# Minibinder variants against CcmG

The target is cytochrome c biogenesis protein CcmG (thiol:disulfide interchange protein DsbE) from Hyphomicrobiales.

Target sequence: MPWRVLAPVAAVFAWFAAEGLAAAELAPWPERTAPSLVLDRLDGPAVDLATLGDRPVIVHFFATWCAPCIEEMASLDALAAQLGAGATILAVDVGEVDARVRNFFRQRPVRFPILLDRDRAAMKRWQVEGLPTSFLLGRDLRPLSRVMEPLDWTSPSVLAALEAAIGDGPDAKPDATKTNTSRRGSAP

Starting 67-residue minibinder: MDFRRLDDEGMIENLKLNYENADSEEDLRLIFNNFKDYLESEKGVELEGDEEENFELFKEFWRKLAQ

This is the structural model for those sequences.
């Protein structure tokens, strides 16, 4: 038996196993500005991303035929419930007819808007090459992170990235809102 | 063109689910345009011939599959 056959096989398996240990994570998104996003919403008014810069935004690309997308949907919905008004989640359905998307979500309601990228133009503009793909934007729509794999959206690392995004951006002036509408009597 | 070379499981399932839910000519054209876009972007294939003839062939193909 050739001695060369035995040694290469063991080394090859170890190499592949090491590659398979990489975990999905948010990675830096090296753009200066986010692409535009103006889409119709399933059962609601259209959404223009340009109007949403007051808080962090997750832009999440998916399709109803994408099994990994559907599997992660529960954790994304759980994140929506946990964040409340702390961040905006926009889920973008890619390349499907309205009736399909409506039928899917009628049975599987979620807390975030579903946007309709019917002709895949937004997917191309955002350079999405596979599903699911997600982008994290900070305040003023500043590009922060992207991931091209499913996540557990309630994991500590994802929550830490979101907490950083909430605290990182142009600061609104503190307490201007607290003093503006509250008519204190003669006392401060 | 050999449709078996389009055996990307995700694209085939997408076409099937969306065709089953299509209820207008506008829906069918959307599905067709997305199919062309997939071929161009993922396979480097551009359909030859007249676009309207190709659309009619596409509709006929899926109509037969729905039976």
């Amino acid at each position: 038996m050739p001695w060369r056959v035995l040694a290469p096989v063991a080394a090859v398996f170890a190499w592949f196993a090491a590659e398979g240990l990489a975990a999905a994570e948010l990675a830096p998104w090296p753009e200066r500005t986010a692409p535009s996003l103006v889409l119709d919403r399933l059962d609601g008014p259209a959404v223009d991303l340009a109007t949403l810069g007051d808080r962090p935004v997750i832009v999440h690309f998916f399709a109803t035929w994408c099994a990994p997308c559907i599997e992660e949907m529960a954790s994304l919905d759980a994140l929506a419930a946990q964040l409340g008004a702390g961040a905006t989640i926009l889920a973008v359905d890619v390349g499907e007819v309205d009736a399909r998307v409506r039928n899917f979500f009628r049975q599987r309601p979620v807390r975030f808007p579903i946007l309709l990228d019917r002709d895949r133009a937004a997917m191309k503009r955002w350079q999405v090459e596979g599903l699911p793909t997600s982008f994290l934007l900070g305040r003023d729509l500043r590009p922060l992170s992207r991931v091209m794999e499913p996540l557990d959206w309630t994991s500590p690392s994802v929550l830490a990235a979101l907490e950083a995004a909430i605290g990182d951006g142009p600061d609104a002036k503190p307490d201007a809102t607290k003093t503006n509408t509250s008519r204190r009597g003669s006392a401060p | 063109m050999d449709f078996r070379r389009l055996d990307d499981e995700g694209m085939i399932e997408n076409l099937k689910l969306n065709y089953e839910n299509a209820d207008s000519e506008e829906d069918l054209r959307l599905i067709f345009n997305n199919f062309k876009d997939y071929l161009e972007s993922e396979k480097g294939v551009e359909l030859e011939g007249d676009e309207e003839e190709n659309f009619e062939l596409f509709k006929e193909f899926w109509r037969k599959l729905a039976q």

The site consists largely of target loops. Binder helix 1 lies against target W65, E96, V97, A99 and R100. Binder helix 2 also covers target V97 and continues past R118, D119 and R120 to K124.

Every structure and binding outcome here comes from computation, not experiment. Each variant carries one or more swaps and is compared with the reference, the best design up to that point.

## 1. D37E

With the starting design as the baseline, D37E lowers predicted affinity for the target. Binder D37, on helix 2, forms salt bridges with target R120 and K124, whereas the variant cannot be placed reliably. Glutamate keeps the charge but is one carbon longer, which suggests that reach matters here as well as charge.

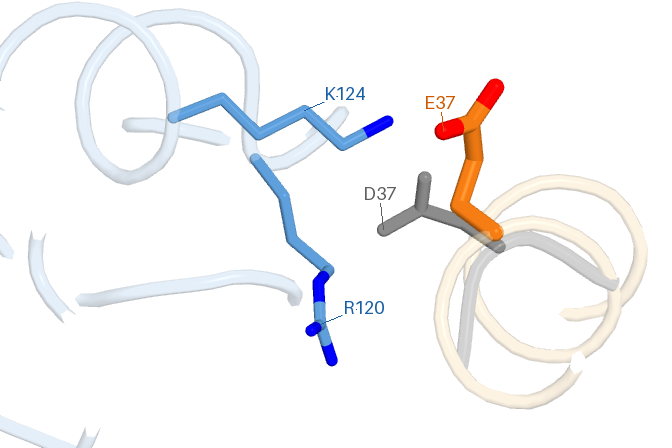
D37E overlaid on the reference pose, with the old side chain in gray, the new one in orange and target R120 and K124 in blue. Dashes in these pictures mark polar contacts in a single prediction; the description keeps to bonds found in a majority of the models.

## 2. Y38R

The binder is changed by Y38R. What follows for predicted binding is a large enhancement. The helix 2 tyrosine only grazes target R120, while arginine rests against both R120 and W65. The binder shifts, and its E13 and L17 lose contact with target W65. Arginine's long, flat-ended side chain suits an aromatic ring, which may outweigh the nearby positive charge of target R120. This variant becomes the reference.

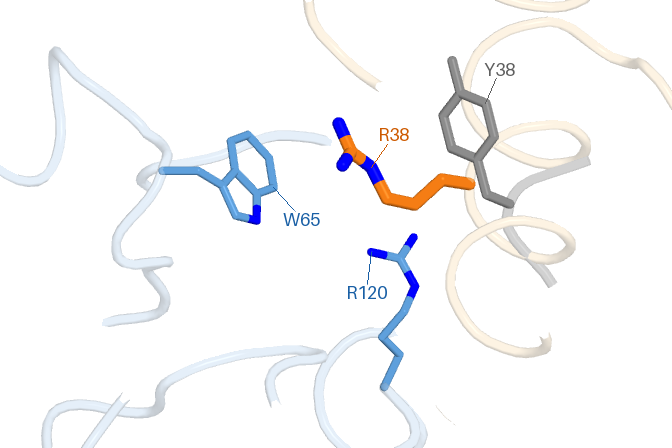
Y38R beside target W65 and R120.

## 3. N14L, N34Q, D37E

The computed annotation for N14L, N34Q and D37E is strongly affinity-reducing. In the reference, binder N14 touches target W65, and binder N34 hydrogen-bonds to the backbone of target G95 and R118. The variant has no dependable bound arrangement. D37E is unfavorable alone in variant 1, and a longer amide at binder position 34 may misplace the backbone bonds, but the effects cannot be separated.

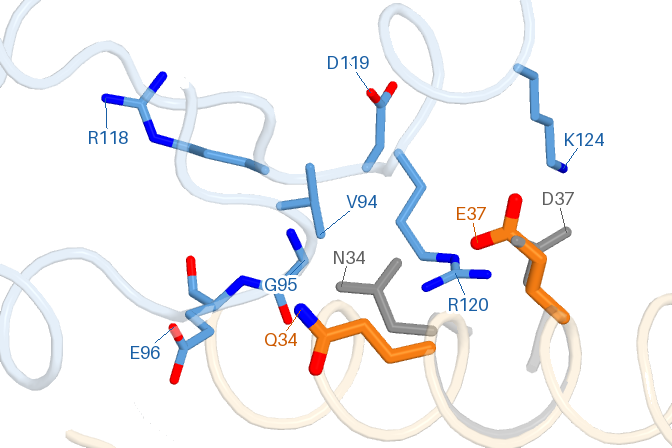
N34Q and D37E overlaid on the reference pose, near target G95, R118, R120 and K124.

## 4. L17Y, L30N, N34Q

The verdict on L17Y, L30N and N34Q is greatly reduced binding in the model. Binder L17 ordinarily leans on target R100, and binder L30 on target V97, R118 and D119. With no trustworthy placement, the new contacts are unknown. Putting polar asparagine against the target's valine is one plausible cost, and the recurring N34Q is another.

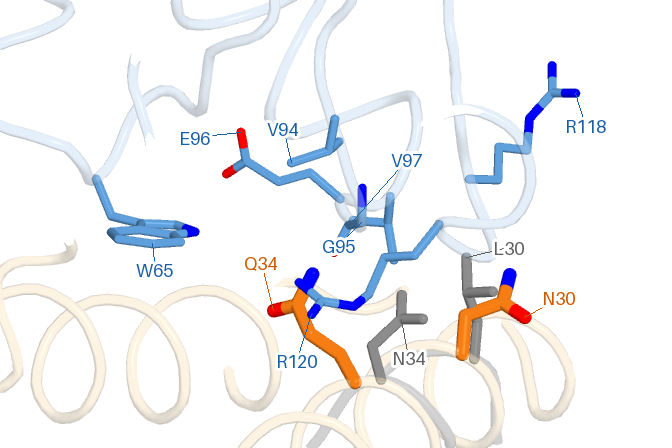
N34Q and L30N superposed on the reference pose, around target G95, V97, R118 and R120.

## 5. L17Y, N21G, L30T

Relative to the reference, L17Y, N21G and L30T sharply lower expected affinity. Binder N21 sits against target A99 and R100 and hydrogen-bonds to N103, but the variant's position on the target is uncertain. Glycine removes that side chain and may loosen helix 1, while threonine offers target V97 less nonpolar surface than leucine. The bulkier tyrosine could also contribute.

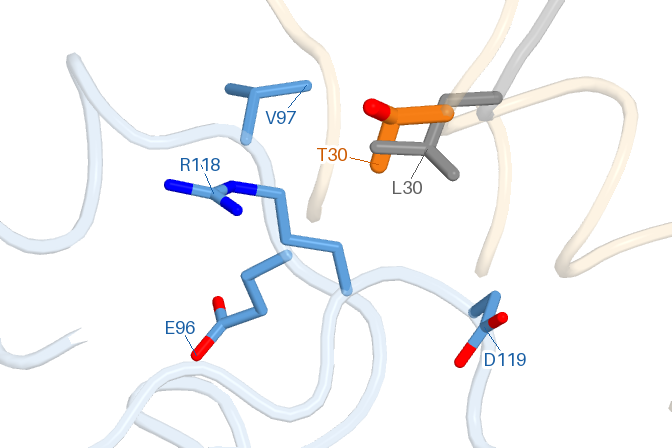
L30T with target E96, V97, R118 and D119.

## 6. N18Q, N21A, L30I

The binder receives N18Q, N21A and L30I, and severe impairment of modelled binding follows. Binder N18 hydrogen-bonds to target E96 and the V97 backbone. Glutamine keeps the backbone bond and adds one to the target G95 backbone, but gives up the E96 bond and the packing against V97 and R100. Binder A21 loses the bond to target N103, and binder I30 touches only target V97.

Elsewhere, binder R38 leaves target W65, while binder E42 gains a salt bridge to target R120. The new polar contacts apparently fail to repay the losses.

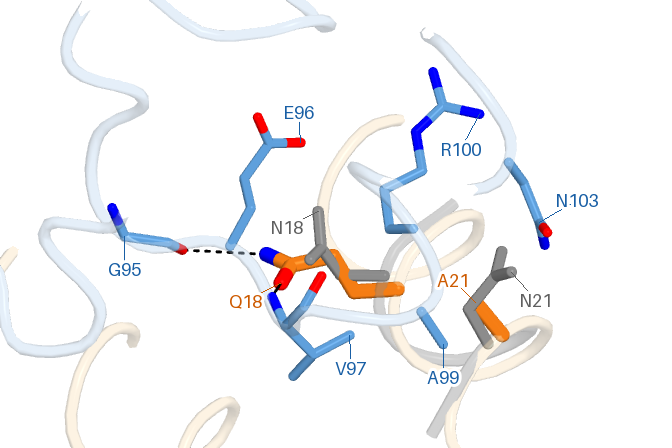
N18Q and N21A among target G95, E96, V97, A99, R100 and N103.

## 7. L17I, N34Y, R38Y

L17I, N34Y and R38Y are together annotated as strongly affinity-reducing in the prediction. No convincing complex emerges. R38Y undoes the favorable swap of variant 2, and a tyrosine at binder position 34 is unlikely to reproduce asparagine's bonds to the target backbone. The effect of L17I, next to target R100, cannot be singled out.

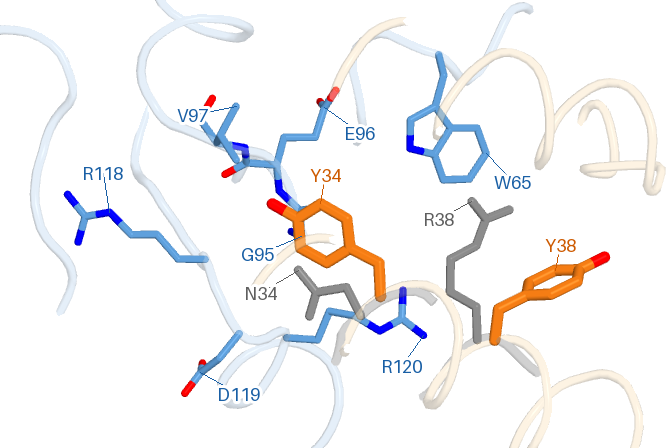
N34Y and R38Y overlaid on the reference pose, with target W65, G95, R118 and R120.

## 8. N14L, N18H, N34W

For N14L, N18H and N34W, the computed verdict is much weaker binding. These swaps replace the binder asparagines facing target W65, E96 and G95, and the variant finds no reliable position. A small amide can both donate and accept hydrogen bonds close to a loop, and the larger rings probably cannot match that geometry.

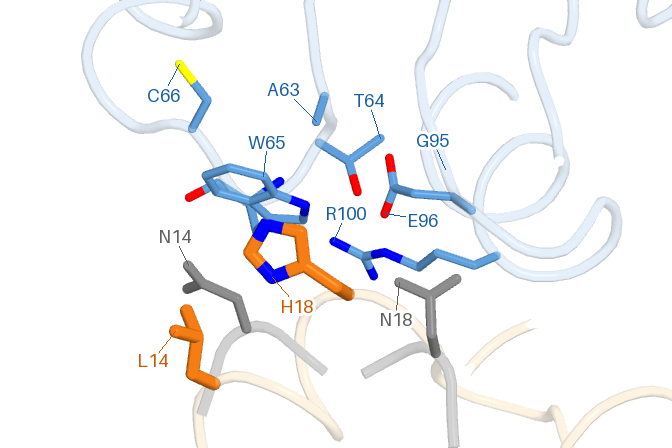
N18H and N14L superposed on the reference pose, near target W65, G95, E96 and R100.

## 9. L17S

Against the reference, L17S lowers predicted affinity. Serine on helix 1 still touches target R100, as leucine does, but the binder shifts. Leucine presumably covers the nonpolar stem of that arginine better than a short, polar side chain can.

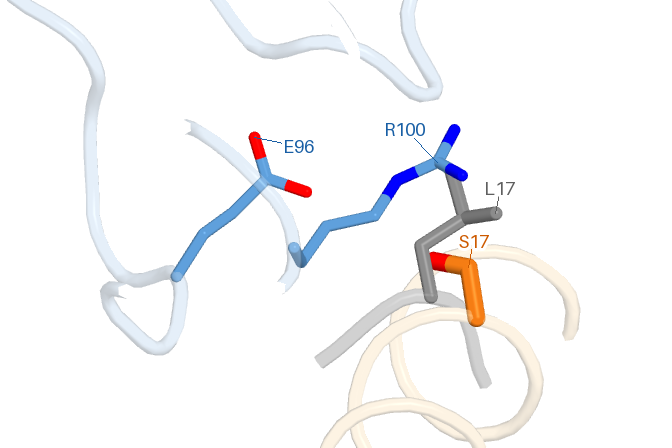
L17S beside target E96 and R100, with the old binder overlaid on the new pose.

## 10. N14H

The binder is changed by N14H, and the predicted result is impaired binding. Histidine keeps the contact with target W65 and adds a hydrogen bond to the target G95 backbone, while the binder moves on the site. These contacts do not explain the decline. The reference still carries only Y38R.

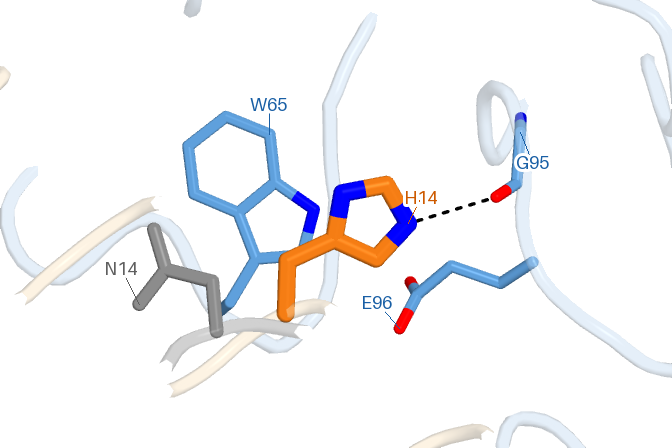
N14H with target W65, G95 and E96.

## 11. G10E, N14H, D23E

The modelled annotation for G10E, N14H and D23E is affinity-enhancing. Binder E10 reaches target W65, where glycine has no lasting contact. Binder H14 touches target W65 and now hydrogen-bonds to it as well as to the G95 backbone, and binder L17 returns to the same tryptophan. In the binder loop, E23 settles against target A99, which aspartate only brushes.

Since N14H alone is unfavorable, its companions evidently matter, perhaps by seating helix 1 more fully around target W65. All three swaps enter the reference.

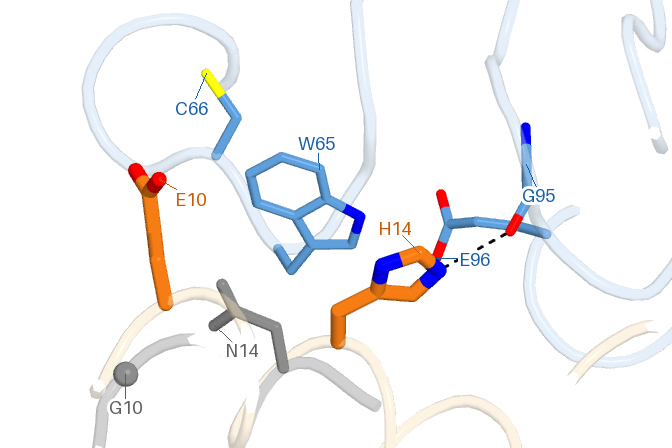
N14H and G10E near target W65, C66, G95 and E96.

## 12. N21A

The verdict on N21A is essentially unchanged predicted binding. Alanine drops the hydrogen bond to target N103 but stays against A99 and R100. That bond may be worth little, or alanine's preference for helices may offset its loss. The reference keeps N21.

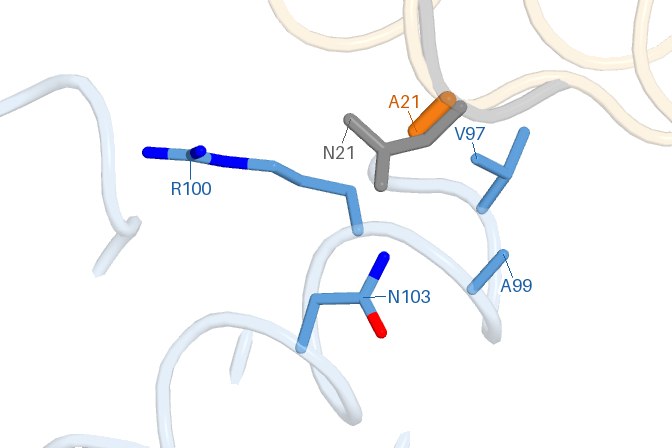
N21A beside target V97, A99, R100 and N103.

## 13. D27F, I31V, R38V

With the reference as the baseline, D27F, I31V and R38V greatly lower computed affinity. Binder D27 and I31 both meet target V97, and binder R38 spans target W65 and R120. The variant cannot be positioned with confidence. Valine is probably too short to stand in for the arginine, though the reshaped surface facing target V97 may also hurt.

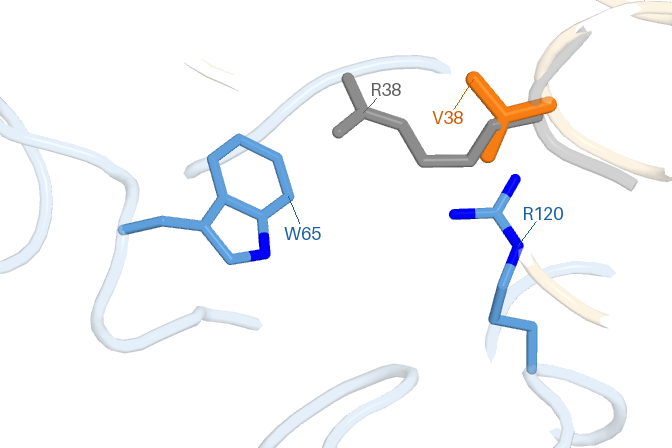
R38V overlaid on the reference pose, next to target W65 and R120.

## 14. N34R

The binder takes the single swap N34R. What follows is a large impairment of predicted binding. Binder N34 links the backbones of target G95 and R118 and nestles against G95 and R120, while the arginine variant has no credible placement. Excess length and a positive charge near the target's arginines are both likely costs. This swap alone shows the position's sensitivity, consistent with variants 3, 4, 7 and 8.

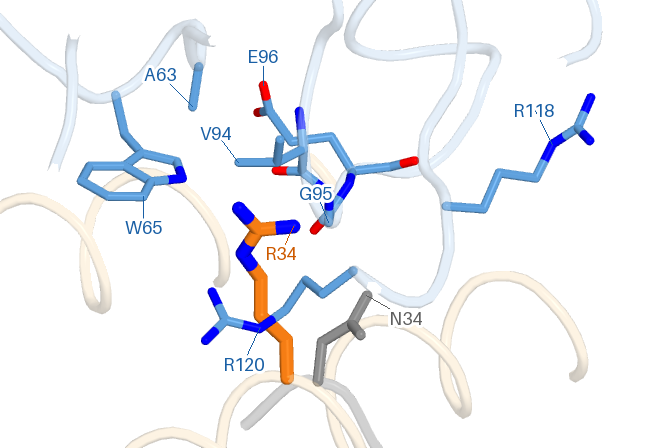
N34R superposed on the reference pose, among target W65, G95, R118 and R120.

## 15. N21A, K36V, W62L

N21A, K36V and W62L together are annotated as affinity-enhancing in the model. Binder A21 again keeps its contacts with target A99 and R100 without the N103 bond. Binder positions 36, on helix 2, and 62, on helix 3, make no persistent target contact before or after. As N21A alone is neutral, the gain seems to involve one or both of the other swaps, although the contacts do not explain it. All three are carried forward.

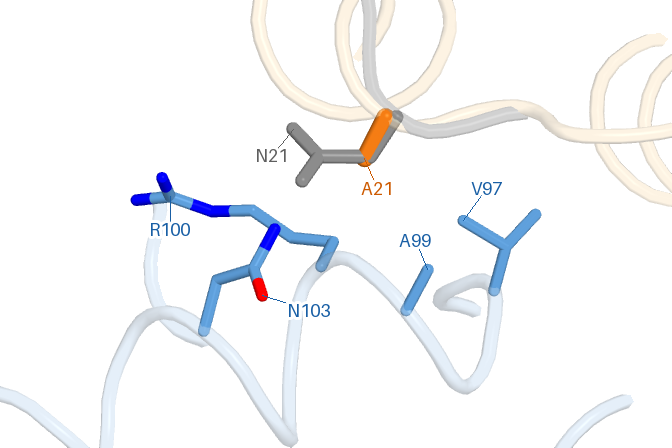
N21A in this variant, with target V97, A99, R100 and N103.

## The final design and what the target favors

Variant 15 is the best overall, with far better predicted binding than the start. It carries G10E, N14H, N21A, D23E, K36V, Y38R and W62L.

Final sequence: MDFRRLDDEEMIEHLKLNYEAAESEEDLRLIFNNFVDRLESEKGVELEGDEEENFELFKEFLRKLAQ

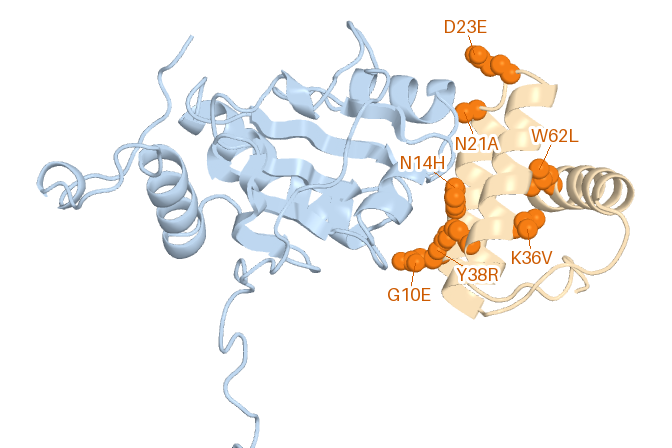
The final complex, with the target in pale blue, the binder in pale orange and side chains that differ from the start as orange spheres.

The predictions favor short polar side chains at the center of the interface. Binder N34 bonds to the target backbone, and binder D37 pairs with target R120 and K124. Binder N18 engages target E96 and V97, though it is replaced only in combination with other swaps.

Around this center, they favor surrounding target W65 with binder R38, L17 and the jointly introduced E10 and H14. Target V97 is covered by binder D27, L30 and I31, none of which is tested alone. At the edge, alanine suffices at binder position 21, and binder E23 reaches target A99.

The predictions argue against larger residues at binder position 34, a longer acid at 37, serine at 17, tyrosine at 38 and H14 introduced by itself. Less directly, they also disfavor valine at 38 and polar or beta-branched replacements for binder L30.